Client: The target is a DsrE family protein from Micrococcaceae, possibly just one domain of it: MELSDRETGGTSSEPETRIDVAARTDDALPGLVMHGFGPDSGTWLAGVLRSAGNSRRALGPDRRVEVVVQGFGVRLLRSGIGNESALDGALSQDIHVLACRNSMTHAAVQTDELHRGVETVDAAVAHLARRQWEGWAYVRL

The starting binder is a nanobody, numbered sequentially along its chain: QVQLVESGGGLVQAEGSLRLSCLVSGDISYDYSMGWYRQAPGKQREFVARIFDNGYGVYADSVRGRFTISKDNSKKTLYLQMGSLQPEDTAVYYCRLTSWYDYWGQGTQVTVSS

Backbone model:
Amino acid sequence: MELSDRETGGTSSEPETRIDVAARTDDALPGLVMHGFGPDSGTWLAGVLRSAGNSRRALGPDRRVEVVVQGFGVRLLRSGIGNESALDGALSQDIHVLACRNSMTHAAVQTDELHRGVETVDAAVAHLARRQWEGWAYVRL
Amino acid sequence: QVQLVESGGGLVQAEGSLRLSCLVSGDISYDYSMGWYRQAPGKQREFVARIFDNGYGVYADSVRGRFTISKDNSKKTLYLQMGSLQPEDTAVYYCRLTSWYDYWGQGTQVTVSS
Repeated sequence: MELSDRETGGTSSEPETRIDVAARTDDALPGLVMHGFGPDSGTWLAGVLRSAGNSRRALGPDRRVEVVVQGFGVRLLRSGIGNESALDGALSQDIHVLACRNSMTHAAVQTDELHRGVETVDAAVAHLARRQWEGWAYVRL
Repeated sequence: QVQLVESGGGLVQAEGSLRLSCLVSGDISYDYSMGWYRQAPGKQREFVARIFDNGYGVYADSVRGRFTISKDNSKKTLYLQMGSLQPEDTAVYYCRLTSWYDYWGQGTQVTVSS
């Protein structure tokens, strides 16, 4: 819900009741958001997750790393289909894996089918846009 | 507004245990995950553990098997049970809540003496 009208990121011109007291916004660095948009088969997701891991190590721990999966590829995020090791590896490196709920609807994927630790966003494009407005780097793989 | 307040840090001998708590105040209207991070003197902040809204927890390799993350939704409290503590676990431990926004607590010091 919280969009650009609420002064996201650094300090705000809003009254002293703004949340920057509880949120250490001066400590927040823009991260990397990686966009995976591919079919419901193949090895491309494992490749994206491997690149995210490489990026985590190269960029350091203070840069957040997100992988947003859009399209029928969200089916590859389900438990029991062979990507568990790659997903667990990314999660243990503090990489967030996000499935587009609109894509899940089109691909007939229910939330309870997702591998444990996979999160969701309403619309991948909106999330990607918001991250870029916040200064995040965007990479399509 | 969301506010995170850590407690439970302190001095403990090697092989000892501590439980950290993080009280969440305010309303959270989005799906979220919570986690613990730590920063030792002269080192970069590192991931320790994260728990998702569905209760699933993930751990950094360095703490797997020794630390347990949990939460009590009724108390809006995140916990980190730390066992088999070693001097290299000495750090300031930070609570983090990640949703649409990223929130951090002030940190609590854990010192493990040999």

How does it sit on the target?

Consultant: The prediction finds no reliable placement for it. All structures and changes in binding here are computed, not measured.

Client: Then the binder's Arg50, in CDR2, has no known partner. Is Arg50Gln harmful or helpful to the complex?

Consultant: Harmful, by prediction. The variant has no settled position either, so contacts cannot explain the drop. The starting design stays.

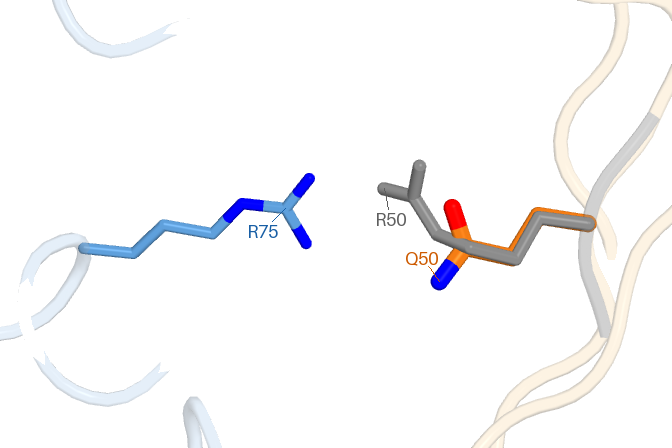
Arg50Gln near target Arg75, with the old binder overlaid on the new pose (old side chain gray, new orange, target blue). Each close-up shows one of several predicted models, with close polar atoms joined by dashes; some don't hold up in repeat predictions, and the text doesn't count them.

Client: Thr98, in CDR3, also has no defined contacts. Would swapping in the Thr98Glu variant improve our hit?

Consultant: Yes, a predicted improvement, and it becomes the running best. The binder now takes a definite position, with Glu98 resting against target Arg64 and hydrogen bonding to His96 on a target strand. Its longer reach probably helps, despite the like charge of target Asp94 nearby.

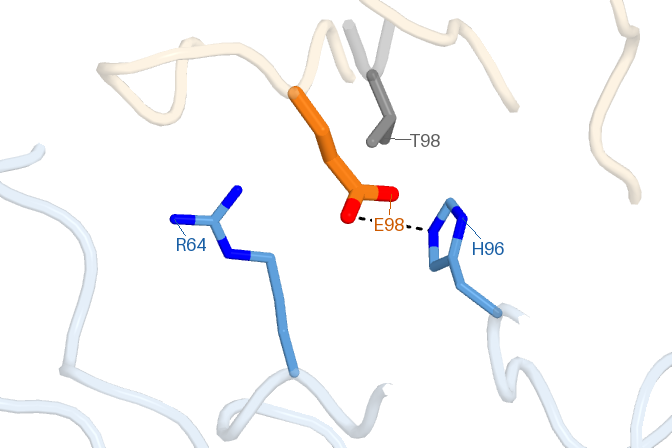
Thr98Glu with target Arg64 and His96.

Client: CDR2's Tyr59 only grazes target Ser92. Should the Tyr59Leu variant bind worse than the running best?

Consultant: Yes, far worse in the prediction, with no dependable pose. So light a contact doesn't explain that. Perhaps the ring supports the nanobody's own structure.

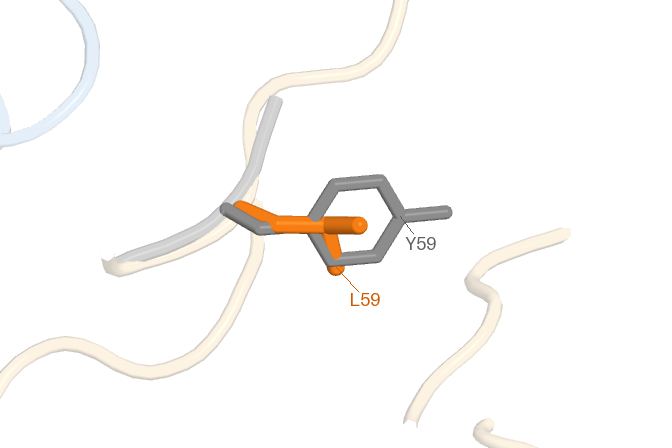
Tyr59Leu overlaid on the earlier pose, with no target residue close enough to draw.

Client: Next come Tyr30Gly in CDR1, Gly57Ile in CDR2 and Glu98Thr. The first two sites make no steady target contact, while Glu98 meets target Arg64 and His96. Is binding preserved?

Consultant: No, predicted binding falls sharply and the placement becomes uncertain. Undoing the mutation that first settled the binder is a plausible cause, but the other two may contribute.

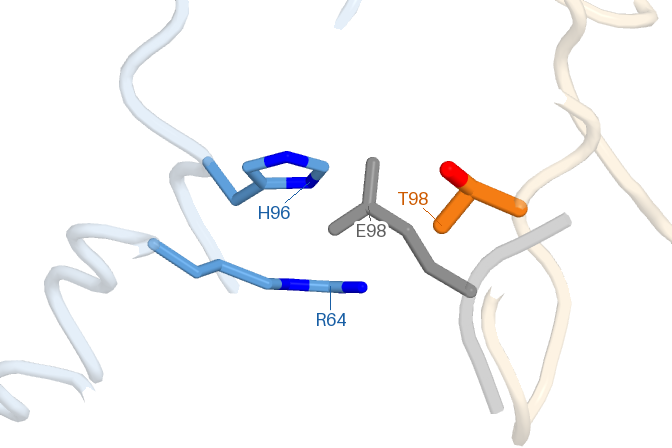
Glu98Thr with target Arg64 and His96.

Client: Tyr56, in CDR2, lies against the target loop at Arg116 and Gly117. Tyr59 brushes target Ser92, and CDR3's Ser99 hydrogen bonds through its backbone to target Arg64. How does binding shift, if at all, with Tyr56Asp, Tyr59His and Ser99Thr?

Consultant: Predicted binding hardly shifts, so the running best stays. Asp56 keeps only the Arg116 contact, while His59 and Thr99 behave like their predecessors. The binder repositions, its Tyr101 meeting target Asp27 and its Asp102 forming a salt bridge with target Arg64. Gains may offset losses, and histidine may supply the ring that leucine lacks at 59.

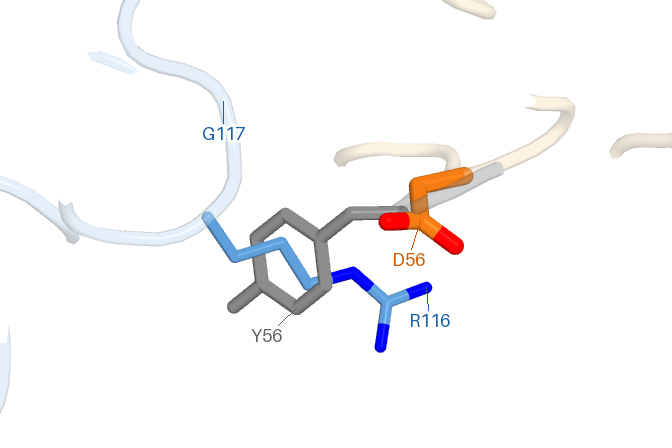
Tyr56Asp with target Arg116 and Gly117.

Client: In the running best, Arg50 forms a salt bridge with target Asp94 and a hydrogen bond with target His96. CDR3's Arg96 sits near the like-charged target Arg64, to which Ser99's backbone bonds. Does combining Arg50Gln, Arg96Tyr and Ser99Ala lose or gain affinity?

Consultant: It loses a great deal of predicted affinity, and no reliable pose remains. Glutamine cannot form the salt bridge, and Arg50Gln also hurts the starting design, but the blame here can't be divided.

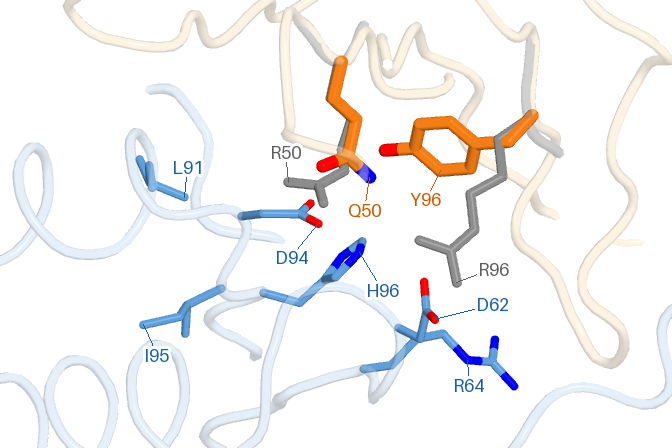
Arg50Gln and Arg96Tyr overlaid on the earlier pose, with target residues including Asp62, Arg64, Asp94 and His96.

Client: Tyr101, in CDR3, has no steady partner in the running best. Is Tyr101Lys harmful or helpful?

Consultant: Helpful, as modelled, and we carry it forward. Lys101 only skims target Arg64, and as the pose adjusts, the binder's Arg50 stops packing against target Asp94 but keeps the salt bridge. These contacts don't explain the gain, though a positive charge may suit the target's acidic N-terminal region.

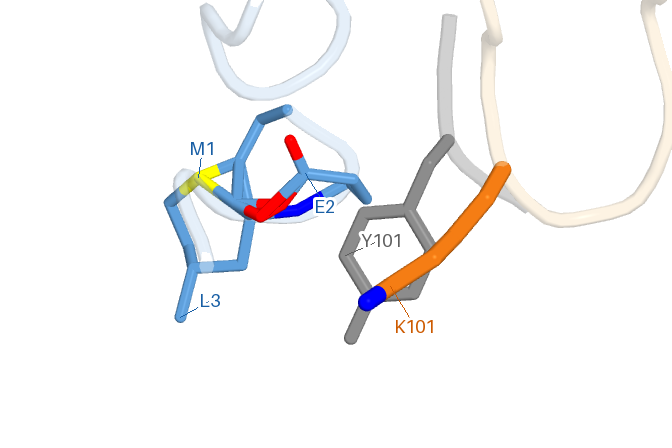
Tyr101Lys with target Met1, Glu2 and Leu3.

Client: Its neighbour Asp102 rests on target Ala28. Would swapping the running best for the Asp102Ser variant be an improvement?

Consultant: No, a predicted setback. Ser102 lies against target Asp27 instead, and the binder moves. Its Arg96 replaces Glu98 in packing against target Arg64, and both its Arg96 and framework Arg45 lose their bonds to target Asp62. The cost may come from that rearrangement more than from serine itself.

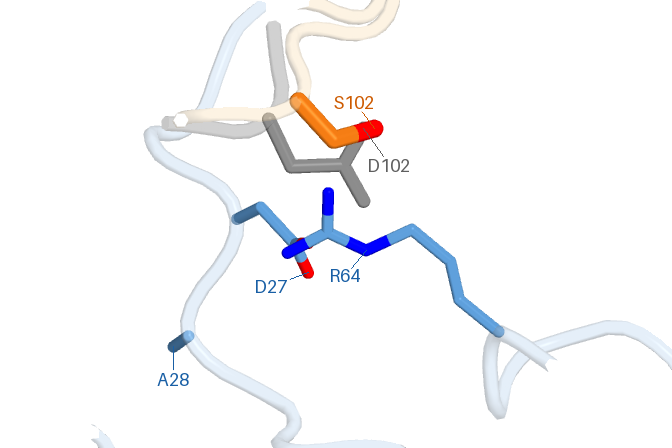
Asp102Ser with target Asp27, Ala28 and Arg64.

Client: Arg50 bonds to target Asp94, His96 and the Ile95 backbone. CDR2's Phe52 covers target Gly117 and Glu119, and Lys101 grazes target Arg64. Should a variant with Arg50Thr, Phe52Lys and Lys101Tyr bind worse?

Consultant: Yes, it is expected to bind far worse, and its position is unresolved. It gives up a bonding arginine, a flat packing surface and an earlier gain together, so any of them could matter.

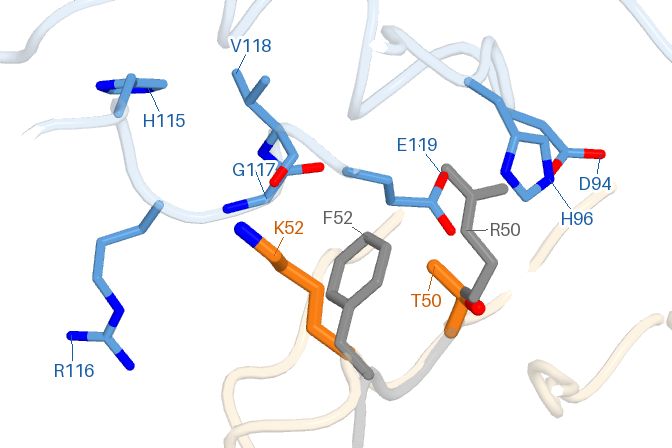
Arg50Thr and Phe52Lys overlaid on the earlier pose, with target residues including Asp94, His96, Gly117 and Glu119.

Client: Glu98 still leans on target Arg64 and bonds to target His96, close to target Asp94. Is binding preserved with Glu98Tyr?

Consultant: No, it is greatly reduced in the prediction. Tyr98 hydrogen bonds to target Glu66 and packs against it and target His96. The displaced binder gains links from Asp31 to target Arg101 and from Ser33 to target Glu119, but loses its bonds to target Asp62 and the contact of framework Phe47 with target Ser92. The rigid ring probably fits only by pushing the binder out of register.

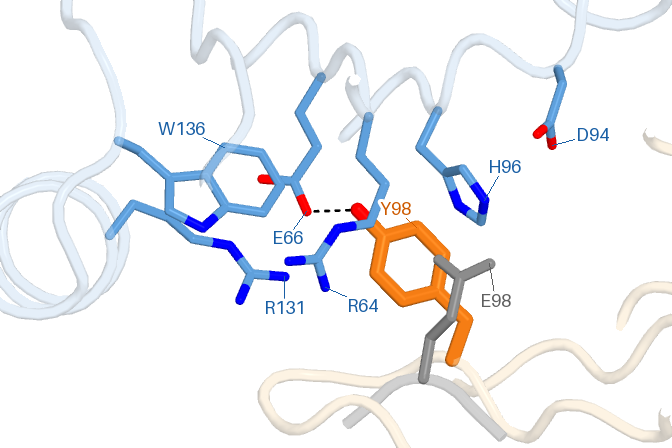
Glu98Tyr with target residues including Arg64, Glu66, Asp94 and His96.

Client: The binder's Arg96 hydrogen bonds to the backbone of target Asp62, beside the like charge of target Arg64. How does binding shift with Arg96Asn?

Consultant: Steeply downward, by prediction, with no trustworthy placement. Asparagine removes the repulsion but is probably too short to reach that loop, and arginine's length and charge may suit the acidic residues nearby.

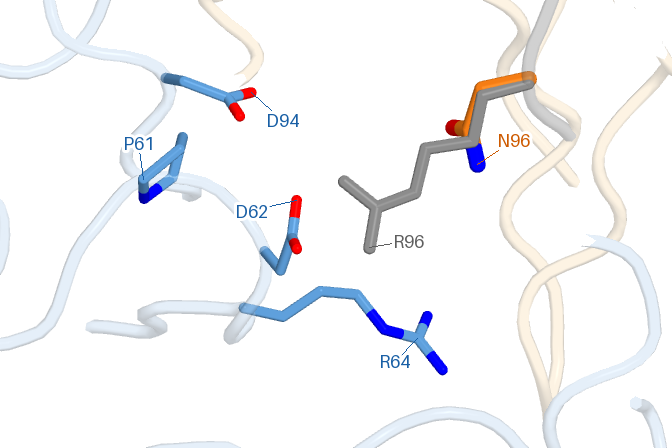
Arg96Asn overlaid on the earlier pose, with target Pro61, Asp62, Arg64 and Asp94.

Client: Ser33, in CDR1, makes only faint contact with target His96. Does Ser33Ala lose or gain affinity?

Consultant: It loses predicted affinity heavily, along with any definite pose. Only a hydroxyl is removed, and the contacts don't account for so large an effect.

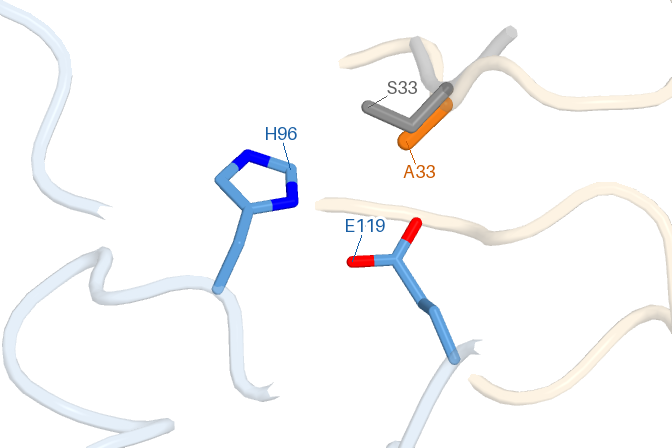
Ser33Ala overlaid on the earlier pose, with target His96 and Glu119.

Client: CDR3's Trp100 just brushes target Arg64. Is Trp100Arg harmful or helpful?

Consultant: Helpful in the prediction, making this the running best. Arg100 rests against target Asp5. With the pose adjusted, the binder's Lys101 forms a salt bridge with target Asp27, and its Asp102 makes a backbone-to-backbone hydrogen bond with target Asp26. A more positive CDR3 tip seems to suit this acidic stretch.

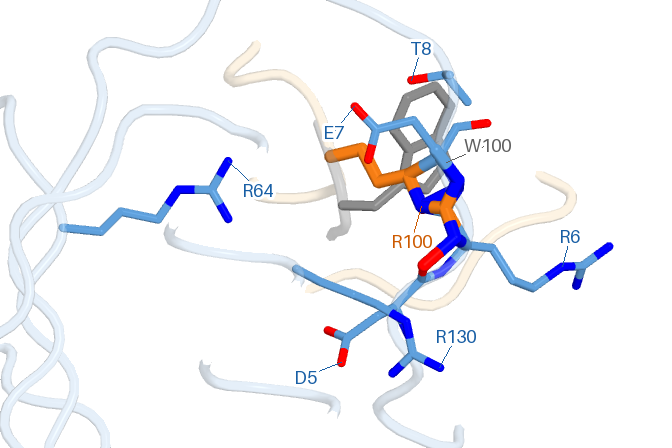
Trp100Arg with target residues including Asp5, Glu7, Arg64 and Arg130.

Client: Asp31, in CDR1, has no lasting target contact. Would swapping in Asp31Trp improve our hit?

Consultant: No, a large predicted setback. Trp31 finds no steady partner either, and the binder shifts, losing both new links to target Asp26 and Asp27. The bulky ring may disturb the pose while offering nothing in return.

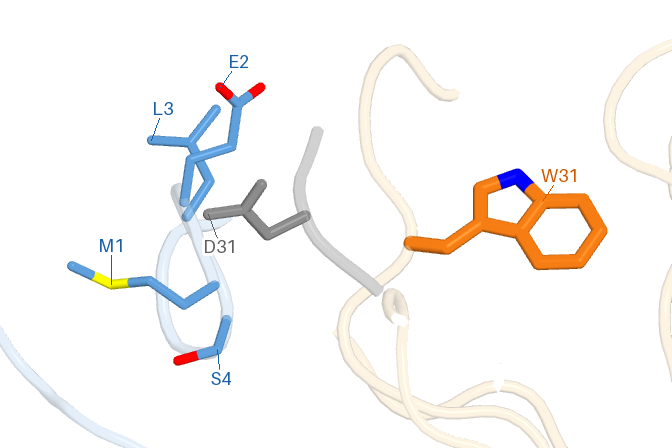
Asp31Trp with target Met1, Glu2, Leu3 and Ser4.

Client: Glu98 keeps its contacts with target Arg64 and His96, near target Asp94. Should the Glu98Met variant bind worse than the running best?

Consultant: No, predicted binding is about the same, so Glu98 stays. Met98 still packs against target Arg64 but lacks the bond to target His96, and a shift breaks the backbone bond to target Asp26. Relief from the like charge may compensate. Alongside the threonine and tyrosine results, this suggests that a long, flexible side chain matters more here than charge.

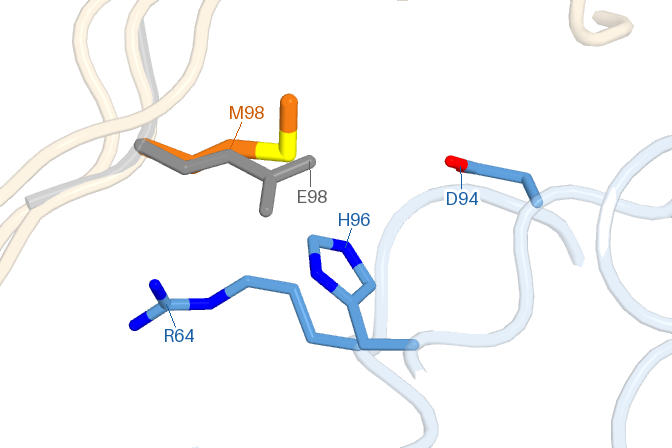
Glu98Met with target Arg64, Asp94 and His96.

Client: Asp31 has no steady partner, and Phe52 covers target Gly117 and Glu119. Asp102 now bonds to the target's Asp26 backbone, rests on its Ala28 and forms a salt bridge with its Arg64. Is binding preserved with Asp31Gln, Phe52Tyr and Asp102Ser?

Consultant: Preserved and improved, as computed, so all three are kept. Gln31 lightly touches target Arg101 and Thr120, and Tyr52 keeps phenylalanine's contacts. Ser102 bonds backbone to backbone with target Asp27 and packs against it and target Arg64.

In the shifted pose, Glu98 trades packing for a salt bridge with target Arg64, the binder's Arg96 packs there, and framework Gln44 meets target Pro61. The links from the binder's Arg96 to target Asp62 and from Lys101 to target Asp27 disappear. No single mutation can take the credit. Asp102Ser alone hurts an earlier design, so its effect may depend on its surroundings.

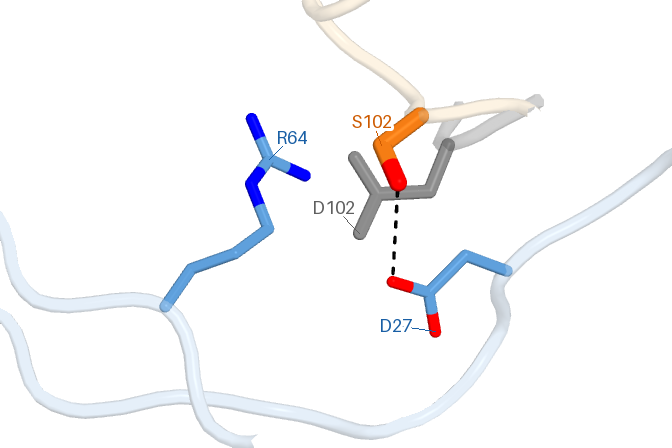
Asp102Ser with target Asp27 and Arg64, the old binder overlaid on the new pose.

Client: Which design is best overall?

Consultant: That variant, which adds Asp31Gln, Phe52Tyr, Thr98Glu, Trp100Arg, Tyr101Lys and Asp102Ser to the start. It has a confidently modelled interface and far better predicted binding: QVQLVESGGGLVQAEGSLRLSCLVSGDISYQYSMGWYRQAPGKQREFVARIYDNGYGVYADSVRGRFTISKDNSKKTLYLQMGSLQPEDTAVYYCRLESRKSYWGQGTQVTVSS

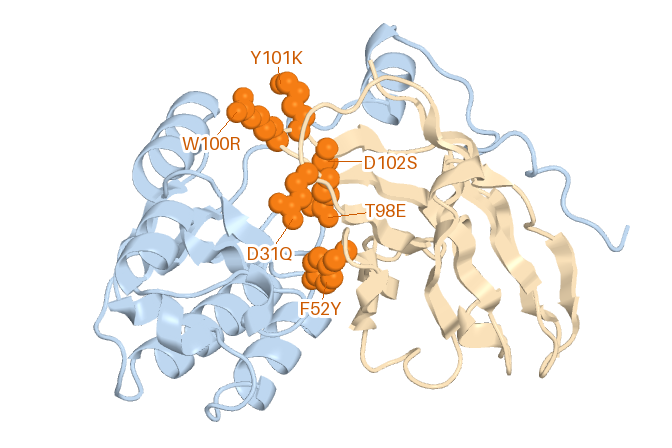
The final complex, with the target pale blue, the binder pale orange and side chains that differ from the start as orange spheres.

Client: What does this target want from a binder?

Consultant: The predictions favor arginines facing its acidic loops: binder Arg50 pairs with target Asp94, Arg45 with target Asp62, and Arg96 with target Asp27. Between them, position 98 favors a long, flexible side chain against target Arg64, with glutamate also bonding to target His96. Positive residues at 100 and 101 help, though their partners vary with the pose. Arg100 ends up against target Arg130, despite the like charge, and bonds through its backbone to target Arg131.

Aromatic side chains supply much of the packing. Binder Tyr52 and Tyr56 cover the target's Arg116 to Glu119 stretch, Tyr37 and Phe47 meet its Asp94, and Tyr103 and Trp104 lie on its Thr25 and Asp27. Of these, only 52 and 56 are varied, and never alone.

The predictions argue against shortening Arg50 or Arg96, placing a bulky ring at 31 or 98, and treating light contacts as expendable, since Ser33Ala and Tyr59Leu each cost the modelled pose.